# Designing a nanobody against a helix-turn-helix protein

The target is a helix-turn-helix protein, or one domain of it: MLNRALFKAELVKNGYTFKSMANEIGISERTFSTRVKTGDFGSSEIDIMVDRLHIKDPRPVFFAQLVT

The starting binder is a nanobody, numbered sequentially like the target: QVQLQESGGGLVQAGGSLRLSCAASGGTSSISDMAWFRQAPGKAREFAAGIDLEFDYTDYEDSVKGRFTISRDNAKNTMYLQMNSLKPEDTAVYYCAAGLKDINIPIEEMSAYAYWGKGTQVTVSS

Computed backbone of the complex, before any changes:
Amino acid sequence: MLNRALFKAELVKNGYTFKSMANEIGISERTFSTRVKTGDFGSSEIDIMVDRLHIKDPRPVFFAQLVT
Amino acid sequence: QVQLQESGGGLVQAGGSLRLSCAASGGTSSISDMAWFRQAPGKAREFAAGIDLEFDYTDYEDSVKGRFTISRDNAKNTMYLQMNSLKPEDTAVYYCAAGLKDINIPIEEMSAYAYWGKGTQVTVSS
Repeated sequence: MLNRALFKAELVKNGYTFKSMANEIGISERTFSTRVKTGDFGSSEIDIMVDRLHIKDPRPVFFAQLVT
Repeated sequence: QVQLQESGGGLVQAGGSLRLSCAASGGTSSISDMAWFRQAPGKAREFAAGIDLEFDYTDYEDSVKGRFTISRDNAKNTMYLQMNSLKPEDTAVYYCAAGLKDINIPIEEMSAYAYWGKGTQVTVSS
């Protein structure tokens, strides 16, 4: 579900770390790491990240199996 | 496949320091997570410290946080555990573990790791 390579690229491009992005979406760094592993970010968490990372199309990043 | 070899264990006085090394060889480009687990006499093997190499995220068991520091030299395929302010309770066999990319399991879980070293003994005397 989550495309980790694209997600990492967006974090780096926008100057975010795991810690700083976890703080932005209101979860612990450990919980953030688990979300990245499972790909199970909530819709409100995705909305925040799309805004902060200036993502034009969230589908390739957060919903990779839905893109054909 | 991936082979892991620990070194740096030994006997140290309480308050002392040790640095453990874990050298990885074989198909190491597939490794995304590495960790140290430890097993005290009569206890289950438990997470001590781990690193997500893809995101440079590190995590520690609460009892070692602030005293242990995990790091990796990617050029040497070697992971380190710097153990400071050692206590007798830290006495255990320390195991290096490696997990493959595409494993969707948190780094503190034993099931995240497919490859294990033989372990190195750390003994902290009072």

All structures and effects on binding described here come from computer prediction, not laboratory measurement.

Design 1. With Tyr57Asp and Pro106Asn, the binder is predicted to bind far less favorably than its parent, the starting nanobody. In the parent, Tyr57 in the CDR2 loop lies against target Phe18, Glu29 and Ser33, while Pro106 in CDR3 rests on target Thr34. The variant has no reliable pose, so its contacts are unknown. Aspartate plausibly suits this spot poorly, since it removes an aromatic ring and brings negative charge near Glu29.

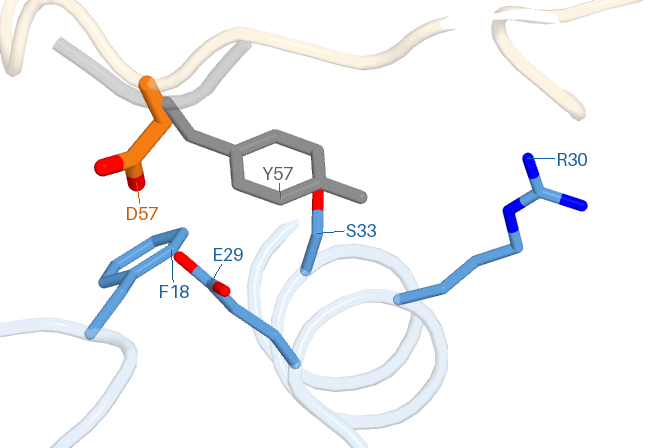
Tyr57Asp, overlaid on the parent's pose near target Phe18, Glu29, Arg30 and Ser33, with the old side chain gray, the new one orange and target residues blue. Here and below, any dashes link polar atoms that lie close in one sampled model; the text goes by what most predictions agree on, which may be fewer bonds.

Design 2. Under Phe55Trp, Asp59Tyr, Asp102Glu and Pro106His, the modelled interface becomes much weaker. The parent's Phe55, in CDR2, nestles among target Arg4, Phe7, Lys8, Phe18 and Val36, its Asp59 forms a salt bridge with target Arg30, and its Asp102 only grazes Arg4. Tyrosine cannot supply the charge for that bridge, and histidine reshapes the contact at 106. With no dependable pose, though, no single mutation can be blamed.

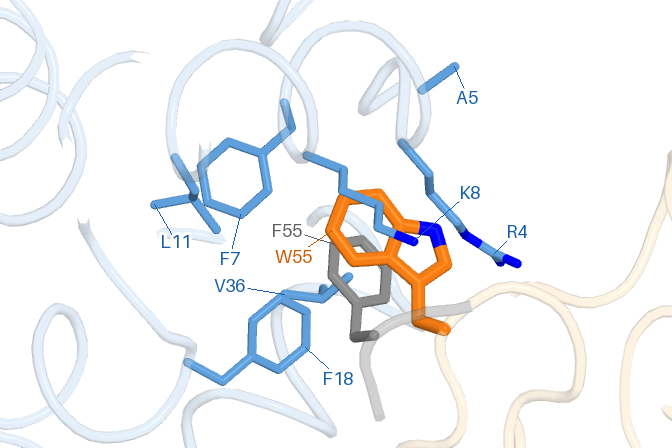
Phe55Trp among target Arg4, Phe7, Lys8, Leu11, Phe18 and Val36.

Design 3. If Asp59Gly and Asn104Ser are introduced, the target is expected to find the binder a far looser partner. Glycine removes the side chain that pairs with target Arg30. Serine shortens Asn104, a CDR3 residue that hydrogen-bonds to target Arg4 and leans on Lys37. Either change could contribute, and the variant cannot be placed with confidence.

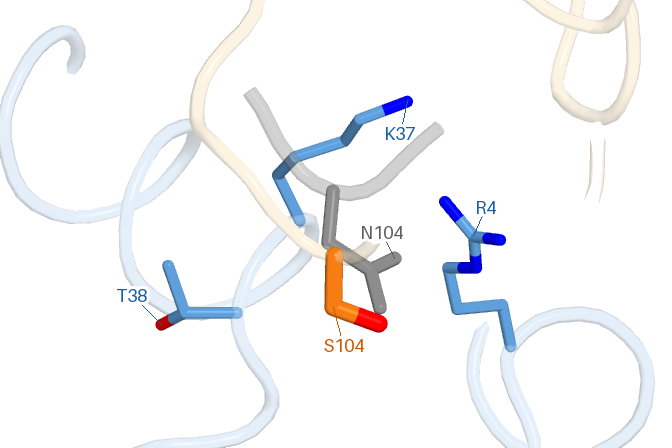
Asn104Ser beside target Arg4, Lys37 and Thr38.

Design 4. For Asp52Ser with Asp59Glu, the predicted effect is strongly unfavorable. The parent's Asp52, in CDR2, joins Asp33 of CDR1 in pairing with target Lys37. Serine gives up that charge, whereas glutamate at 59 stays negative and only lengthens the side chain facing Arg30. The lost charge is the likelier culprit, but there is no trustworthy pose to confirm it.

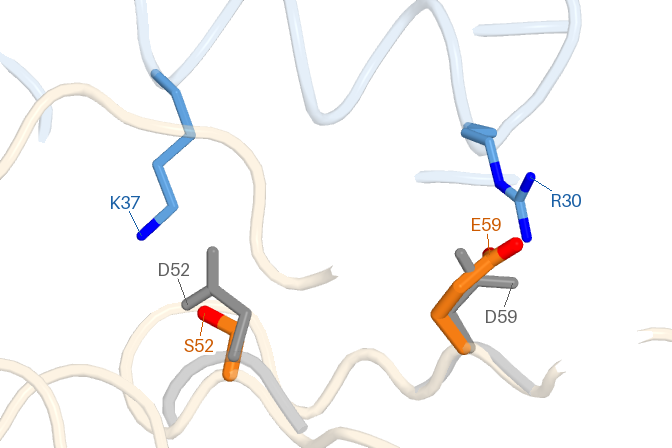
Asp59Glu and Asp52Ser, overlaid on the parent's pose with target Arg30 and Lys37.

Design 5. Computationally, the binder carrying Asn104Gln and Ile105Val binds more favorably than the parent. Gln104 loses the hydrogen bond to target Arg4 and just brushes Met1, Arg4, Lys37 and Thr38, while Val105 skims Lys37 as isoleucine did. The new contacts appear elsewhere: binder Asp62, in the framework, forms a salt bridge with target Arg30, and binder Ile103 makes a backbone hydrogen bond to Arg4. This suggests that the binder settles slightly differently. Both mutations carry forward in the new parent.

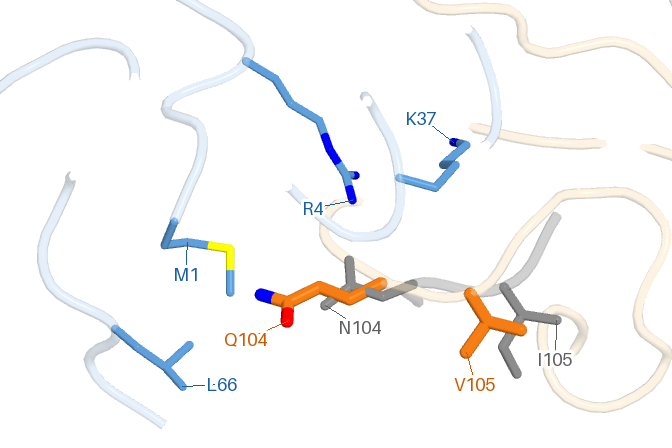
Asn104Gln and Ile105Val near target Met1, Arg4, Lys37 and Leu66.

Design 6. Under Asp52Ser, Tyr57Gln, Asp102Gln and Pro106Lys, the computed interface weakens sharply, and no convincing pose emerges. The mutations remove the charge that pairs Asp52 with target Lys37, the ring lying on Phe18, and the proline that in this parent rests on Thr34 and Thr38. They also make the binder more positive, which probably suits this lysine- and arginine-rich site badly.

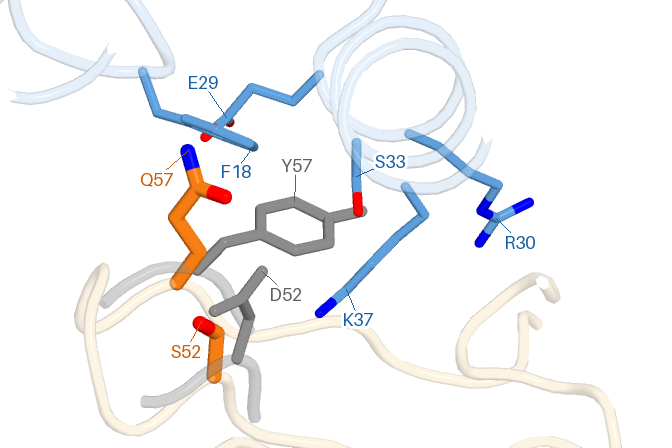
Tyr57Gln and Asp52Ser, overlaid on the parent's pose with target Phe18, Glu29, Arg30, Ser33 and Lys37.

Design 7. If the binder takes on Tyr57Asp, Asp59Thr, Ile103Glu and Pro106Ala, it is predicted to be a much looser partner. Its pose is too uncertain to read. The parent's hydrogen bond from position 103 to target Arg4 uses the backbone and could survive a side-chain swap. The tyrosine's packing, the Asp59 salt bridge to Arg30 and the proline's fit against Thr34 and Thr38 depend on side chains, making them likelier losses.

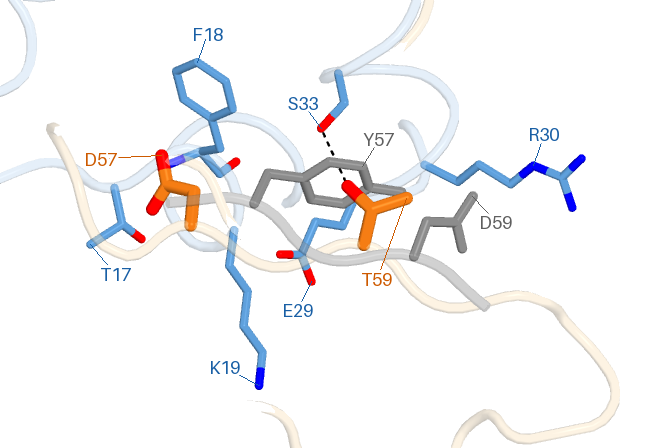
Tyr57Asp and Asp59Thr near target Phe18, Lys19, Glu29, Arg30 and Ser33.

Design 8. Together, Glu54Leu, Phe55Ile, Tyr57Ser and Ile103Leu have a strongly unfavorable predicted effect. In the parent, Glu54 and Ile103 make backbone hydrogen bonds to target Lys8 and Arg4, respectively, and both CDR2 rings touch target Phe18. Isoleucine is hydrophobic but lacks a broad, flat face, and serine is smaller still. Losing both rings is a reasonable explanation, although the variant has no reliable pose to check.

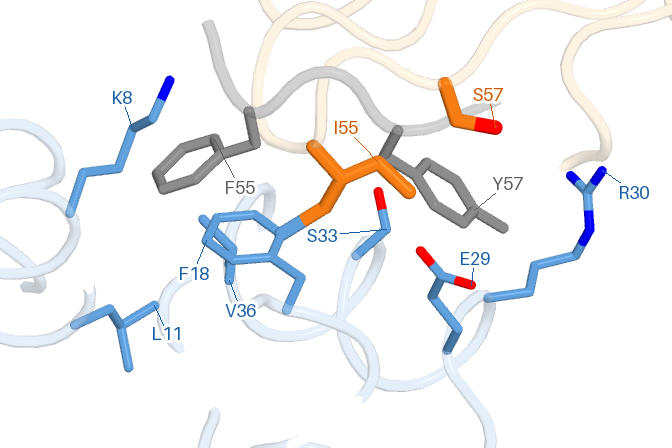
Phe55Ile and Tyr57Ser with target Lys8, Leu11, Phe18, Glu29, Ser33 and Val36.

Design 9. With Leu53Ile, Lys101Pro, Gln104Asn and Val105Ile, the binder is computed to bind far less favorably, with no clear pose. The last two mutations replace lightly touching residues with those of the starting nanobody, which did have a defined pose. That points toward Leu53Ile, Lys101Pro or both, although neither position steadily touches the target. A branched or ring-locked residue may distort its loop, but the contacts offer no explanation.

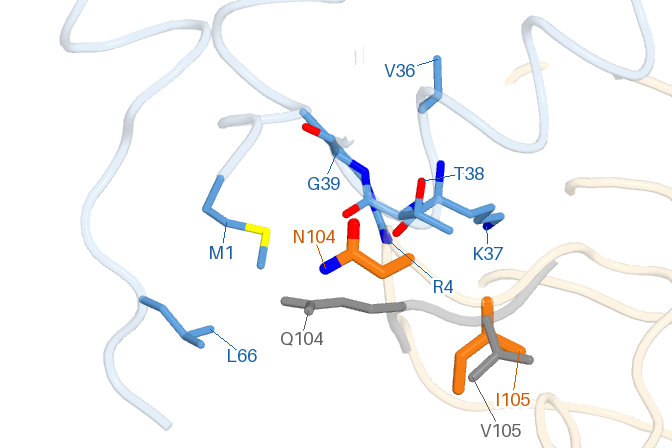
Gln104Asn and Val105Ile, overlaid on the parent's pose near target Met1, Arg4, Lys37 and Thr38.

Design 10. Under Asp33Glu, Gln104Val, Val105Ile and Ala112Leu, the interface is expected to become much weaker. Of the residues replaced, only Asp33 has a firm contact, its salt bridge with target Lys37. Gln104 and Val105 touch lightly, and Ala112 in CDR3 makes no lasting contact. Glutamate keeps the charge but has a longer reach, which might disturb the fit. Without a credible pose, the cause remains open.

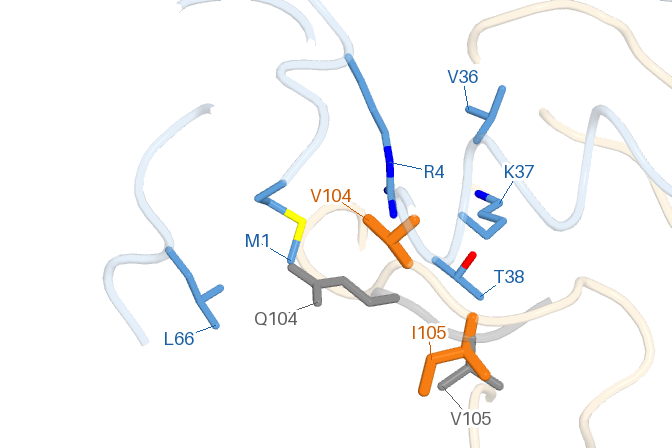
Gln104Val and Val105Ile, overlaid on the parent's pose near target Met1, Arg4, Lys37 and Thr38.

Design 11. If Asp33Glu is paired with Phe55Ser, the target is predicted to hold the binder far more loosely. Again the variant cannot be reliably placed. A small, polar serine would leave the hydrophobic patch around target Phe7, Phe18 and Val36 largely uncovered. The longer acid facing Lys37 may share the blame.

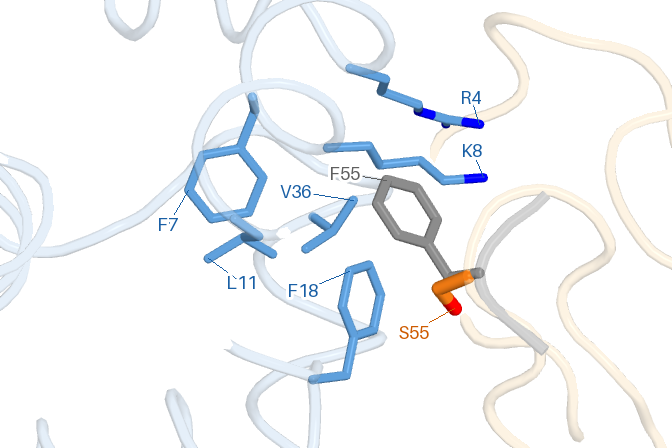
Phe55Ser among target Arg4, Phe7, Lys8, Leu11, Phe18 and Val36.

Design 12. For Ile103His with Glu108Gln, both in CDR3, the predicted effect is favorable. His103 keeps the backbone hydrogen bond to target Arg4 and adds packing against Lys37, while Gln108 grazes Arg30 as well as the Thr34 that glutamate brushed. Elsewhere, binder Glu54 gains a salt bridge with Lys37, Ile107 presses against that same lysine, and Tyr57 hydrogen-bonds to the backbone of target Arg30. Enclosing Lys37 more fully may help, though the mutations' effects cannot be separated. This design becomes the parent.

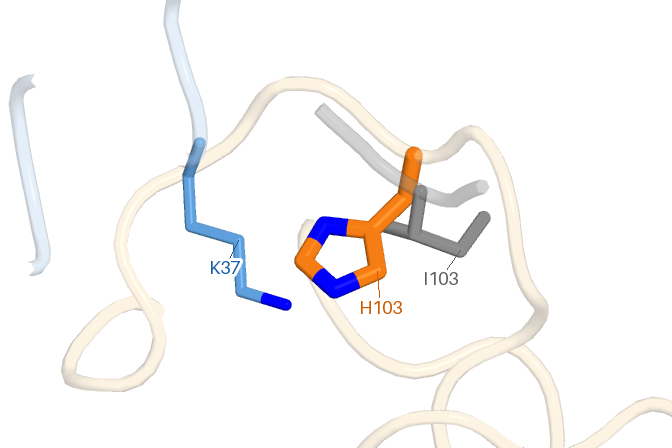
Ile103His beside target Lys37.

Design 13. Computationally, the binder carrying Phe55Trp, Thr58Ile, Ser111Gly and Ala114Ser binds more favorably than the parent. Trp55 retains target Lys8 and Phe18 and reaches Leu11, giving up phenylalanine's contacts with Arg4, Phe7 and Val36. The other mutated positions make no steady contact before or after, and binder Glu54 loses its bridge to Lys37. The larger ring may suit this greasy patch, but it is not tested alone. Its presence in design 2 suggests that the accompanying residues matter. All four mutations pass into the new parent.

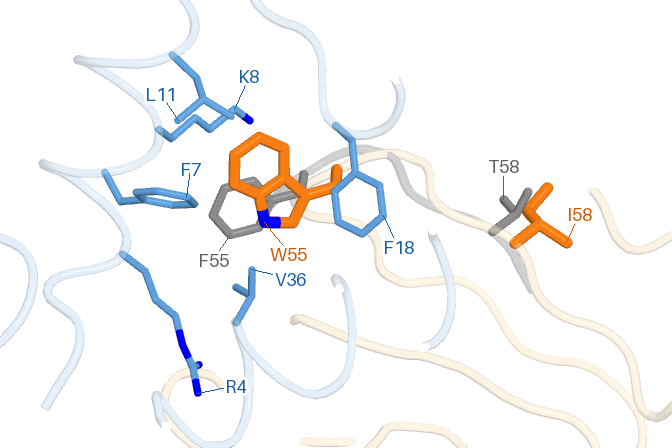
Phe55Trp and Thr58Ile, with target Arg4, Phe7, Lys8, Leu11, Phe18 and Val36.

Design 14. Under Asp33Glu and Ile107Pro, the modelled interface becomes much weaker. The contacts do not explain this: Glu33 still bridges to target Lys37, Pro107 still lies against it, and binder Asp59 even adds packing on Arg30. Proline might strain CDR3, or the longer acid might fit less comfortably. Every design containing Asp33Glu so far has fared badly, though always alongside other mutations.

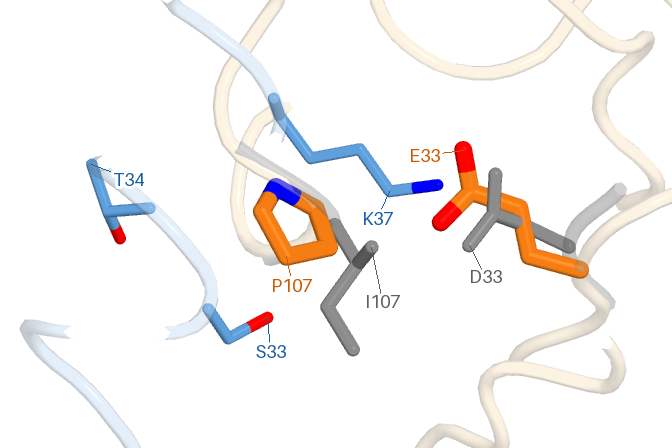
Ile107Pro and Asp33Glu near target Ser33, Thr34 and Lys37.

Design 15. If His103Ile and Val105Ile are introduced, the target is expected to find the binder an essentially unchanged partner. Ile103 keeps the backbone hydrogen bond to target Arg4, and Ile105 only skims Lys37, as valine did. Positions 103 and 107 both stop packing on Lys37, at little apparent cost, so histidine seems dispensable in this setting. The parent stays in place.

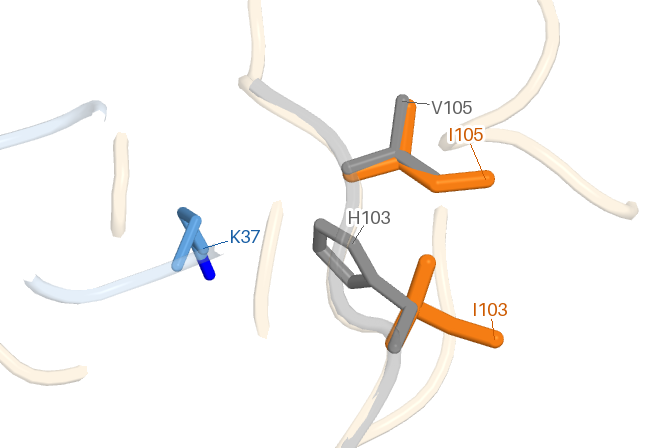
His103Ile and Val105Ile beside target Lys37.

Design 16. For Asp59Glu with His103Glu, the predicted effect is unfavorable. Glu59 keeps the salt bridge to target Arg30 and adds packing, but binder Tyr60 loses its backbone hydrogen bond to that arginine and Asp62 loses its bridge. Glu103 still bonds to Arg4 through the backbone, while packing on Lys37 disappears at 103 and 107. Since design 15 tolerates that same loss, the disruption around Arg30 is the likelier cause, perhaps because the longer acid displaces the arginine.

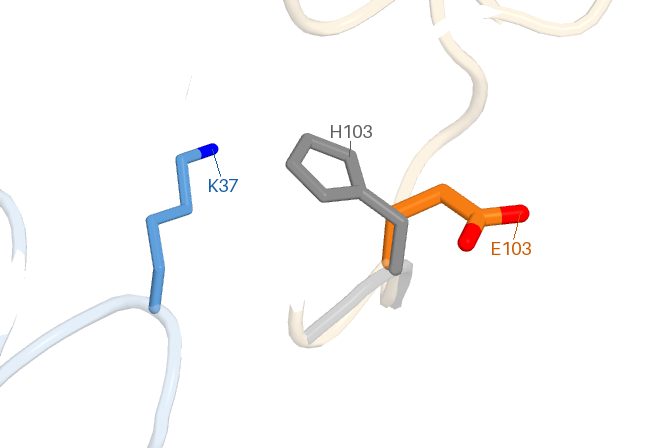
His103Glu beside target Lys37.

Design 17. With Ser32Gly, Glu54Asp, Tyr57His and Asp59Asn, the binder is predicted to bind far less favorably. Position 32, in CDR1, still only grazes target Lys37, and Asp54 adds a salt bridge to its backbone bond with Lys8. His57 keeps Phe18 and hydrogen-bonds to Glu29, but loses the tyrosine's packing on Glu29 and Ser33 and its bond to the Arg30 backbone. Neutral Asn59 merely brushes Arg30 and Ser33, and binder Asp62 loses its bridge too. The weakened hold on Arg30 probably outweighs the new polar contacts.

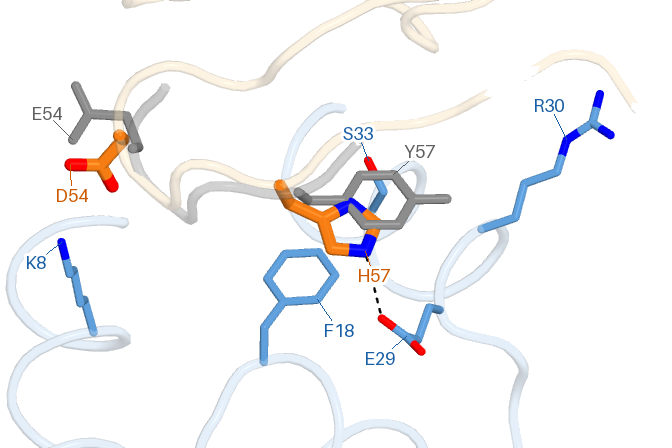
Tyr57His and Glu54Asp with target Lys8, Phe18, Glu29, Arg30 and Ser33.

Design 13 is the best overall, combining the mutations from designs 5, 12 and 13. It is predicted to bind far better than the starting nanobody, with moderate confidence in the modelled interface.

Its sequence is: QVQLQESGGGLVQAGGSLRLSCAASGGTSSISDMAWFRQAPGKAREFAAGIDLEWDYIDYEDSVKGRFTISRDNAKNTMYLQMNSLKPEDTAVYYCAAGLKDHQVPIQEMGAYSYWGKGTQVTVSS

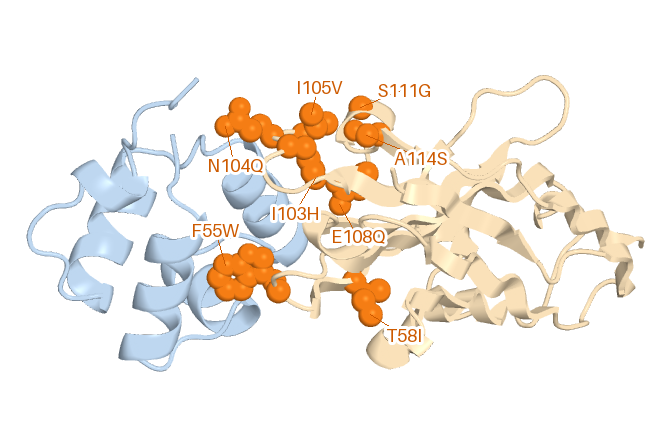
The final complex, with the target pale blue, the binder pale orange and the side chains that differ from the start shown as orange spheres.

On this helical surface, the predictions favor a binder that pairs short acids with the target's basic residues and covers its hydrophobic patch with aromatic rings. Binder Asp33 and Asp52 meet target Lys37, while Asp59 and Asp62 meet Arg30, supported by a backbone hydrogen bond from Tyr60. A large ring at 55, tryptophan in the best design, covers target Lys8, Leu11 and Phe18. Tyr57 spans Phe18, Glu29 and Ser33 and also bonds to the Arg30 backbone.

Binder positions 54 and 103 hold target Lys8 and Arg4 through backbone hydrogen bonds, and either histidine or isoleucine appears acceptable at 103. Compact, nonpolar side chains complete the interface, with Pro106 on target Thr34 and Thr38, and Ile107 against Lys37.

The predictions disfavor designs that neutralize Asp52 or Asp59, lengthen Asp33 or Asp59, shrink the rings at 55 and 57, replace Pro106 or add prolines to CDR3. These changes all come in combinations, so each warning is an inference. Extra negative charge is not enough on its own: the favored designs also preserve the close fit around the target's Arg30 and Phe18.